# Designing a minibinder against a DUF3572 domain-containing protein

The target was a DUF3572 domain-containing protein from Pseudomonadota.

Target sequence: MRDRDSNEDAEALALRALVWTLVEPDRAMRLLSVTGLEPHDLRARASDPTVLSAALGFLENHEPDLIACAESLGVKPEALVRAHAKLDQGEFEA

Starting binder sequence: HELSEEELEELRRRRRRRRILRKLREYLDAAIDFLIAYRNLKRNPGDEEALREAREKFEEAKEGFFEFLKALRQ

The predicted pose of the binder on its target:
């Protein structure tokens, strides 16, 4: 039996959510518009917690997208919210 | 000082994490190329074939990523 108990770390989950966001091109364009990011930012800074946090924040601000993303990834929406918080926390942890 | 079984497992987990992230970055690169192709077509008369090809490569990268994950879980 495959274990799906959310052992996936926040960076990997956020990257999967970012890729999901890019699947529908009008949604992807809204991501760029809202966050101020450009495609080169996504490519060069995909490991940057601030970029990944911005992508998750975009989804959290539009609940239908958050829910659809979670369903597509096979996780609960709360997992995406936790990943967002973790990426924010890890970036500024002292 | 010797490594415990838990420390050895942690090292293995970190190695797997790096491999997963590297493969996921390949998938993300295909997604970014698709987005660029879409935006180019909207702004200028572009080749619809380029957009179709970028979408197909994106779908192939998706399949490659999930096959990779499946092989890791064995």
């Amino acid at each position: 039996m495959r274990d799906r108990d959310s052992n996936e770390d926040a960076e990997a989950l956020a990257l999967r959510a970012l890729v999901w966001t890019l699947v529908e091109p009008d949604r992807a364009m809204r991501l760029l518009s809202v966050t101020g990011l450009e495609p080169h930012d996504l490519r060069a800074r995909a490991s940057d917690p601030t970029v990944l946090s911005a992508a998750l924040g975009f989804l959290e601000n539009h609940e239908p997208d958050l829910i659809a993303c979670a369903e597509s990834l096979g996780v609960k929406p709360e997992a995406l919210v936790r990943a967002h918080a973790k990426l924010d926390q890890g970036e500024f942890e002292a | 000082h010797e490594l415990s079984e838990e420390e050895l497992e942690e090292l293995r987990r970190r190695r797997r994490r790096r491999r997963i992230l590297r493969k996921l970055r390949e998938y993300l690169d295909a997604a970014i190329d698709f987005l660029i192709a879409y935006r180019n077509l909207k702004r200028n008369p572009g080749d619809e074939e380029a957009l179709r090809e970028a979408r197909e490569k994106f779908e192939e990268a998706k399949e490659g990523f999930f096959e990779f994950l499946k092989a890791l879980r064995q």

All structures and outcomes described here were computed, and none was verified by experiment.

## The binder's first helix

In the first trial, the binder bearing p.Arg13Glu was predicted to engage the target more tightly than the starting design, and it became the template for further changes. Arg13 had made no steady contact, and Glu13 only grazed target Arg2. Reversing a charge in this arginine-rich stretch may have eased repulsion within the helix, but contacts also shifted elsewhere and the cause remained unclear.

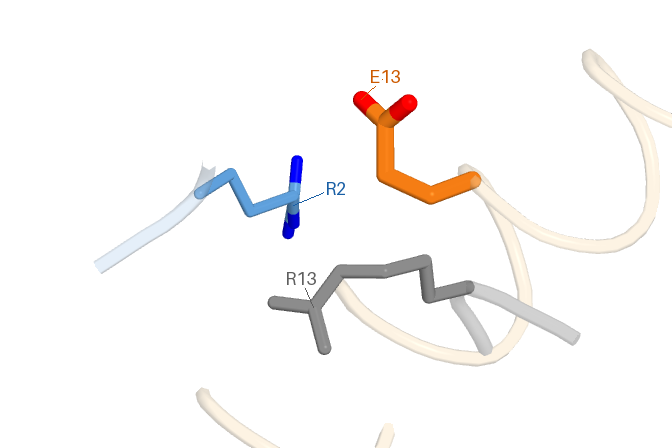
The p.Arg13Glu change near target Arg2, with the old side chain gray, the new one orange and target residues blue. Each close-up shows one of several predicted models, with close polar atoms joined by dashes; a bond that most other predictions lack is treated as absent in the text.

With p.Ile32Gln, the binder likely ranked far below the template. Ile32 had rested against target Pro39, Leu42 and Arg43, whereas the variant could not be placed on the target with confidence. A polar amide was presumably a poor match for this largely nonpolar site.

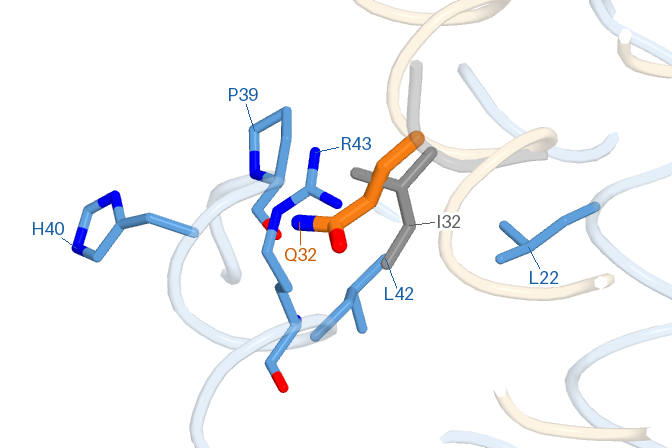
The p.Ile32Gln variant laid onto the template's pose, with target Leu22, Pro39, His40, Leu42 and Arg43.

The next trial combined p.Leu28Val and p.Ile32Val, and the computed verdict was destabilizing for binding. Val32 kept the isoleucine's partners, but Val28 only brushed target Leu18 and Val19, against which Leu28 had packed. The shorter side chains may have left the interface underfilled, although neither change was tested alone. The pair was set aside.

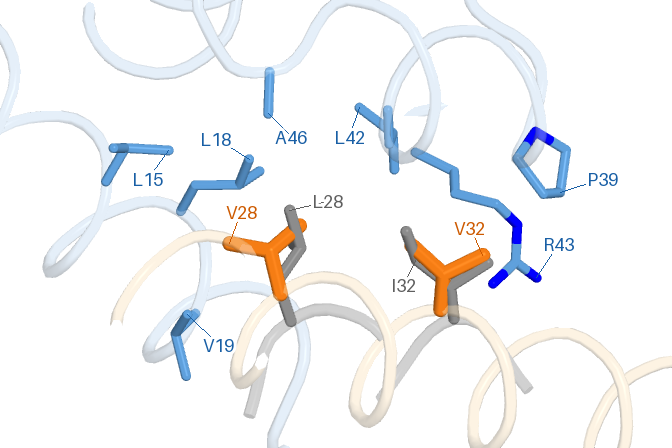
The p.Leu28Val and p.Ile32Val changes among target Leu15, Leu18, Val19, Pro39, Leu42, Arg43 and Ala46.

Introducing p.Ala31Gly increased the binder's predicted affinity, and this variant became the template. Ala31 had packed against target Leu22, which glycine hardly reached. Elsewhere, binder Arg17, Leu21 and Leu24 gained contacts with target Glu8, Glu11 and Ala12, respectively, while Lys62 and Phe65 in the binder's second helix lost theirs. Glycine usually destabilizes a helix, but removing a methyl group here may have let the binder settle differently against the target.

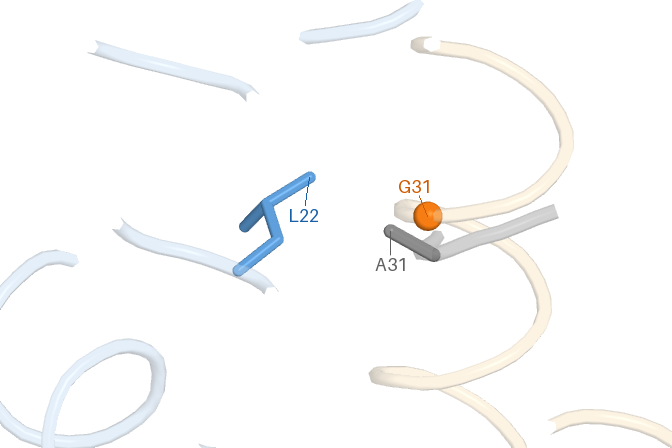
The p.Ala31Gly change opposite target Leu22.

The binder bearing p.Leu21Ala was predicted to hold the target less tightly than the template. Leu21 had lain against target Glu11 and Ala12, whereas alanine made no lasting contact. Neighboring binder Leu24 also lost its contact with target Ala12, suggesting that the longer side chain helped to seat this stretch of helix.

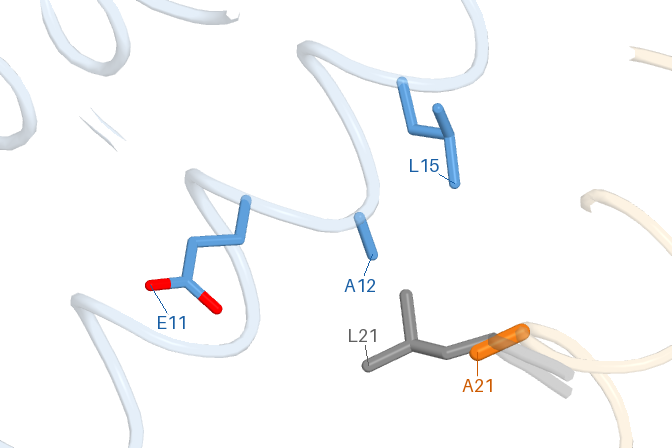
The p.Leu21Ala change beside target Glu11, Ala12 and Leu15.

## The target surface from Leu15 to Met29

With p.Phe34Leu, the binder likely fell far below the template. Phe34 had packed against target Pro25, but leucine merely skimmed target Leu22, and binder Phe58 lost its own contact with that leucine. Aromatic faces often stack well on proline rings, so hydrophobicity alone seemed insufficient to replace the phenylalanine.

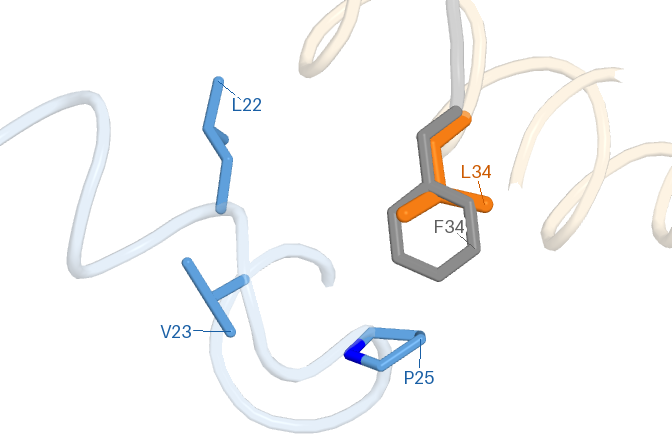
The p.Phe34Leu change near target Leu22, Val23 and Pro25.

For p.Tyr38Gln, the modelled effect on binding was destabilizing. Tyr38 had covered target Pro25 and Met29 while forming a hydrogen bond to target Asp26. Glutamine retained only the proline contact. Although it could also donate hydrogen bonds, it apparently lacked the reach and broad surface that let tyrosine do both jobs.

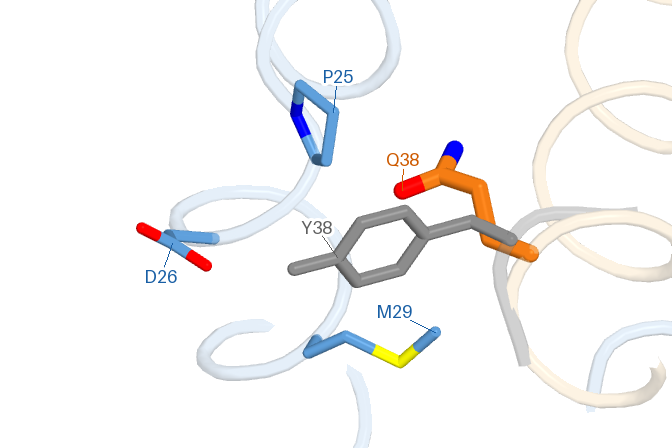
The p.Tyr38Gln change with target Pro25, Asp26 and Met29.

Introducing p.Leu24Phe left predicted affinity essentially unchanged, and the template was retained. The ring kept the leucine's contacts with target Leu15 and Arg16 and exchanged target Ala12 for Val19, while binder Leu21 lost its packing. The site accepted a larger hydrophobic group, with gains and losses that may have cancelled.

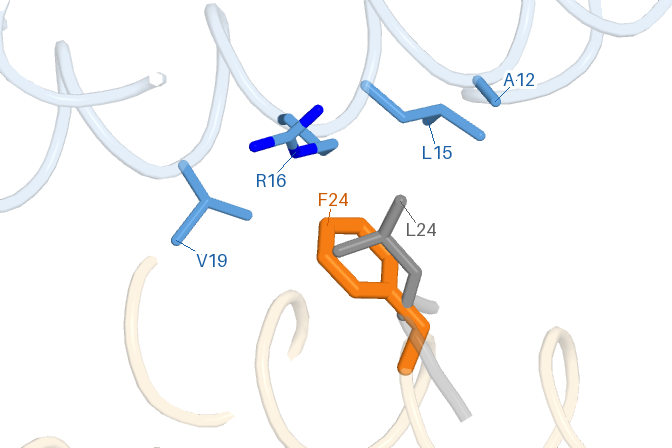
The p.Leu24Phe change among target Ala12, Leu15, Arg16 and Val19.

The binder bearing p.Phe58Met was predicted to engage the target far less tightly than the template. From the second helix, Phe58 had spanned target Val19, Leu22 and Val23, of which methionine reached only Val23. Contacts along the binder's first helix were also lost. A flexible chain was probably a poor substitute for a rigid ring on this hydrophobic patch.

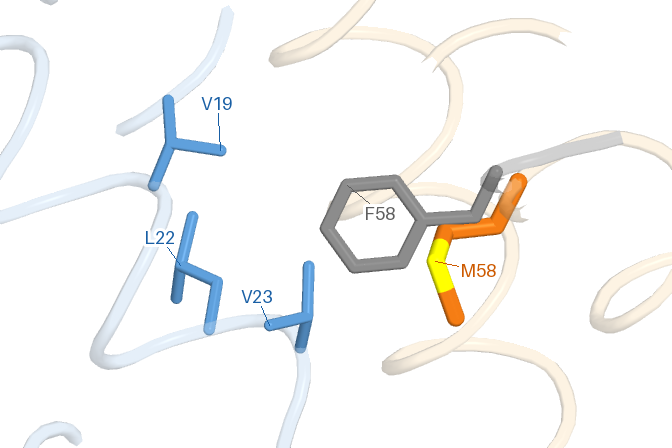
The p.Phe58Met change facing target Val19, Leu22 and Val23.

## The center and margins of the interface

With p.Leu28Val and p.Ile32Val, now tried in the presence of Gly31, the binder likely ranked above the template, and both changes were carried forward. Val28 packed against target Leu18 but gave up Val19, and Val32 retained target Pro39, Leu42 and Arg43. Binder Asp29 gained packing against target Arg43, as did binder Leu35 against target Leu22.

The same pair had been unfavorable when binder position 31 was alanine, the only sequence difference between the two trials. The smaller residues may together have permitted a closer fit. A change's value thus depended on its neighbors.

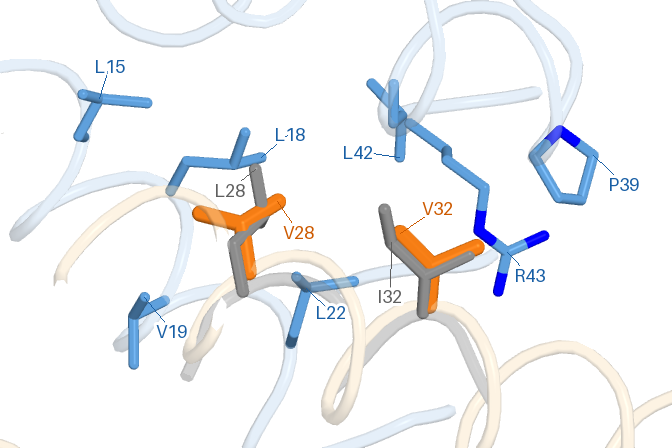
The p.Leu28Val and p.Ile32Val changes with target Leu15, Leu18, Val19, Leu22, Pro39, Leu42 and Arg43.

The p.Leu72Tyr change was computed to be destabilizing for binding. Neither residue, near the end of the binder's second helix, made steady contact with the target, so the interface offered no explanation.

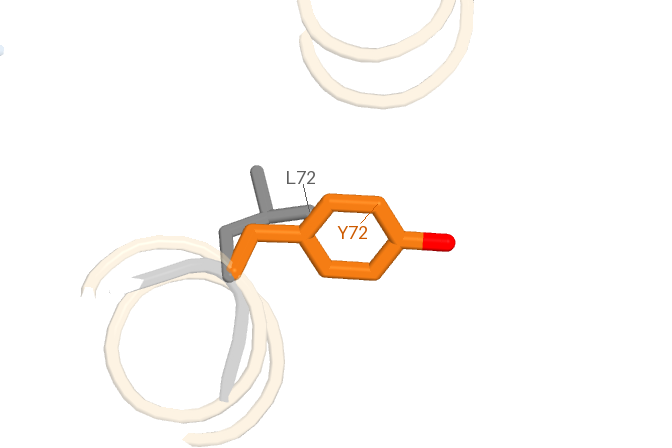
The p.Leu72Tyr change, with no target residue close enough to be drawn.

Introducing p.Tyr27Ala together with p.Arg39Met decreased the predicted affinity. Ala27 still met target Val19, though with a much smaller side chain. Met39 preserved the arginine's packing against target Met29 and Pro39 but could not form its salt bridge to target Glu38. This trial alone could not separate the cost of the ring from that of the charge.

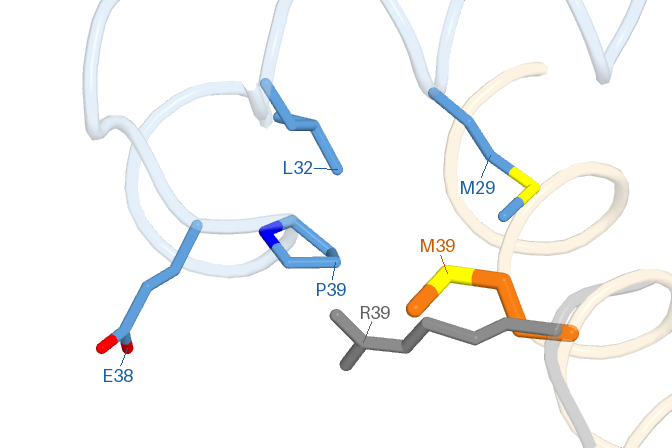
The p.Arg39Met change beside target Met29, Leu32, Glu38 and Pro39.

The binder bearing p.Phe34Gln and p.Leu35Tyr was expected to engage the target about as tightly as the template, which stayed in place. Gln34 lost the contact with target Pro25. Tyr35 kept the leucine's contacts with target Ala28, Met29 and Leu32 and traded target Leu22 for Pro39. Binder Phe58 meanwhile reached target Pro25, and binder Arg39 lost its salt bridge. The new packing may have compensated for the missing ring at position 34.

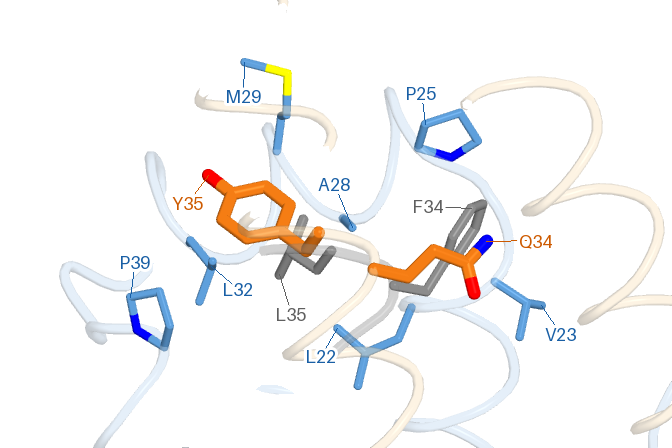
The p.Leu35Tyr and p.Phe34Gln changes with target Leu22, Val23, Pro25, Ala28, Met29, Leu32 and Pro39.

## Around target Arg43, Val19 and Pro25

With p.Ile36Glu, the binder likely ranked alongside the template, and the change was not kept. Glutamate maintained the isoleucine's packing on target Pro39 and added a salt bridge to target Arg43, but binder Asp29 lost its bridge to the same arginine. One ion pair appeared simply to have replaced another.

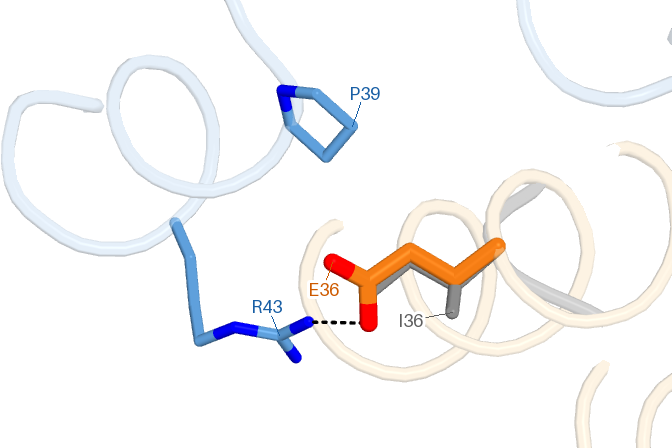
The p.Ile36Glu change next to target Pro39 and Arg43.

On its own, p.Tyr27Ala was predicted to destabilize binding. Tyrosine had packed against target Val19, while alanine made only glancing contact. Losing the ring was therefore enough to lower the ranking, and it could have accounted for the earlier result with p.Arg39Met. The value of binder Arg39 remained unresolved.

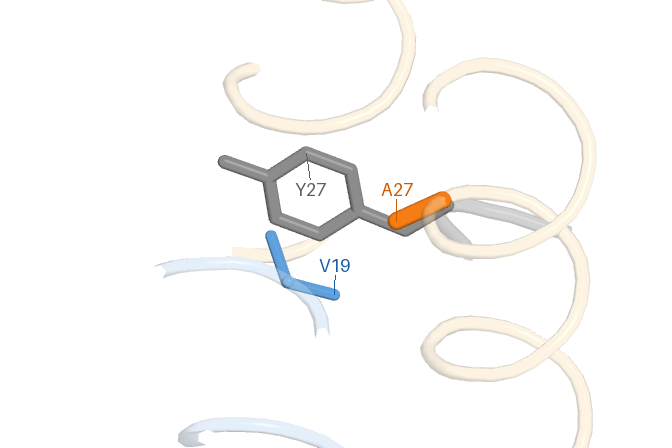
The p.Tyr27Ala change opposite target Val19.

Introducing p.Ile20Thr with p.Ile36Glu left the modelled affinity about the same, and neither was adopted. Binder position 20 had no steady target contact with either side chain, and Glu36 again displaced binder Asp29 as a salt-bridge partner of target Arg43. Since p.Ile36Glu alone had been neutral, the threonine seemed to matter little.

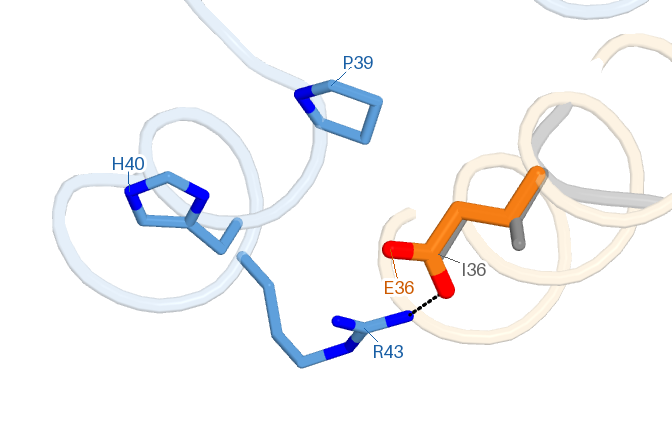
The p.Ile36Glu change with target Pro39, His40 and Arg43.

The binder bearing p.Phe34Trp was predicted to engage the target less tightly than the template. Tryptophan preserved the packing on target Pro25 and added a hydrogen bond to the backbone of target Leu22, but binder Tyr38 lost its packing against target Asp26. The larger ring may have disturbed its neighbor, and the extra hydrogen bond brought no net benefit.

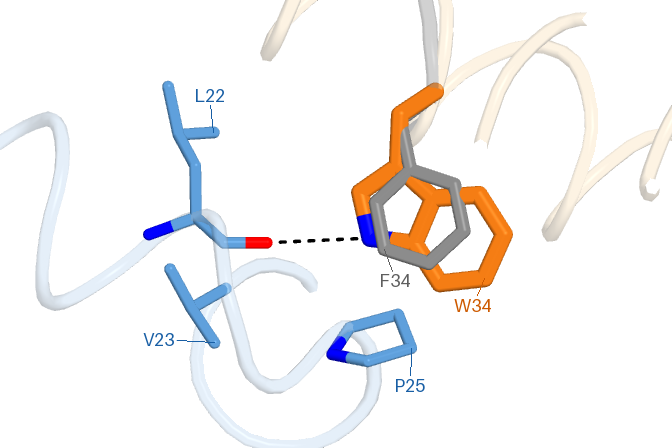
The p.Phe34Trp change near target Leu22, Val23 and Pro25.

With p.Asp29Arg, the binder likely remained level with the template, and aspartate was retained. Arginine still packed against target Arg43, although the salt bridge was gone. Tolerance of a full charge reversal suggested that this ion pair contributed little, perhaps because binder Asp33 offered the target arginine another partner.

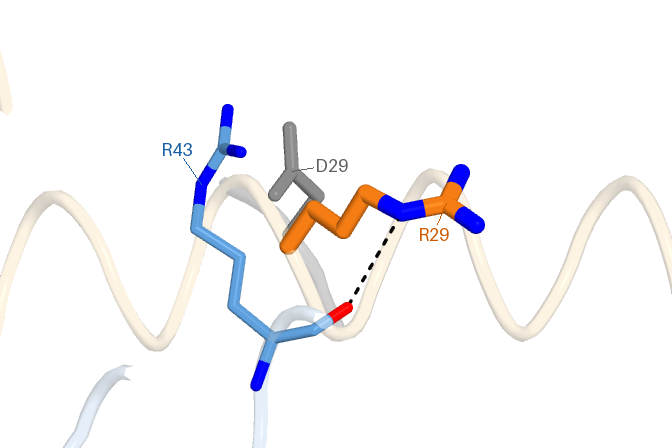
The p.Asp29Arg change beside target Arg43.

For p.Phe34Gln combined with p.Lys42Ile, the computed verdict was strongly destabilizing for binding. Gln34 left target Pro25 and only grazed Val23, while Ile42 lost the lysine's faint contact with target Asp26. Binder Leu35 also lost its packing against target Leu22. Removing the phenylalanine without the accompanying Tyr35 was a plausible cause, but a contribution from p.Lys42Ile could not be excluded.

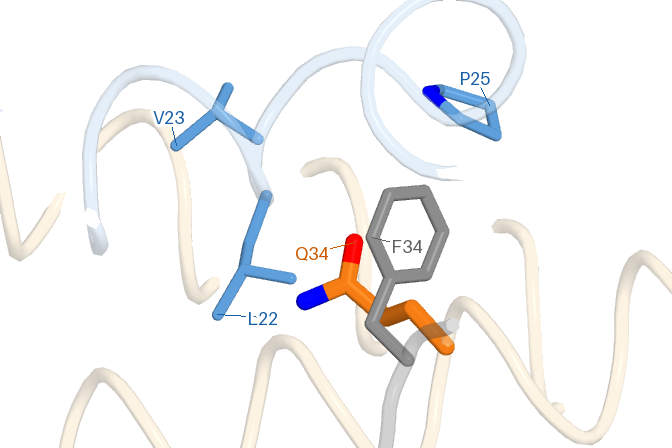
The p.Phe34Gln change with target Leu22, Val23 and Pro25.

## The resulting interface

The best design carried p.Arg13Glu, p.Leu28Val, p.Ala31Gly and p.Ile32Val. It ranked far above the starting design in predicted binding, and its interface was modelled with confidence.

Final binder sequence: HELSEEELEELRERRRRRRILRKLREYVDAGVDFLIAYRNLKRNPGDEEALREAREKFEEAKEGFFEFLKALRQ

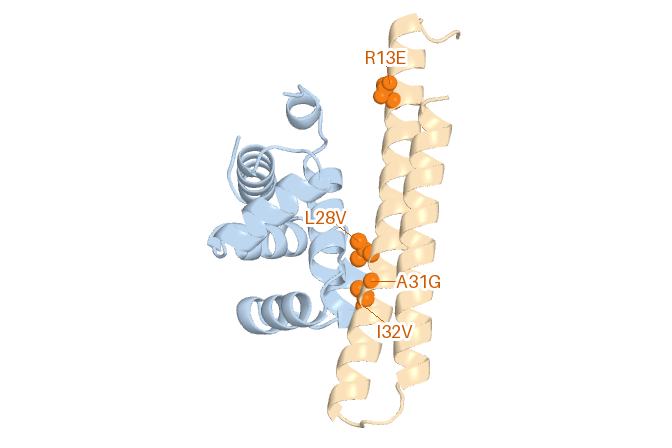
The final complex, with the target pale blue, the binder pale orange and side chains that differ from the start shown as orange spheres.

The predictions favored a binder with small central residues flanked by aromatic rings. At the center, Val28 and Val32 were preferred as a pair only once Gly31 was present, and position 32 called for a nonpolar side chain facing target Pro39 and Leu42. Among the rings, binder Phe58 covered target Val19, Leu22 and Val23, Phe34 met target Pro25, Tyr27 met target Val19, and Tyr38 combined packing with a hydrogen bond to target Asp26. Leucine suited binder position 21, position 24 accepted leucine or phenylalanine, and position 35 accepted leucine or, alongside Gln34, tyrosine.

Charge was less decisive at the interface positions tested: Glu13 was favored for uncertain reasons, but rearranging salt bridges to target Arg43 gained nothing. The predictions argued against glutamine at binder position 32, trimming Leu21 or Tyr27 to alanine, giving up the rings at 38 and 58, placing tyrosine at 72, and replacing Phe34 with a smaller or larger side chain without compensation nearby.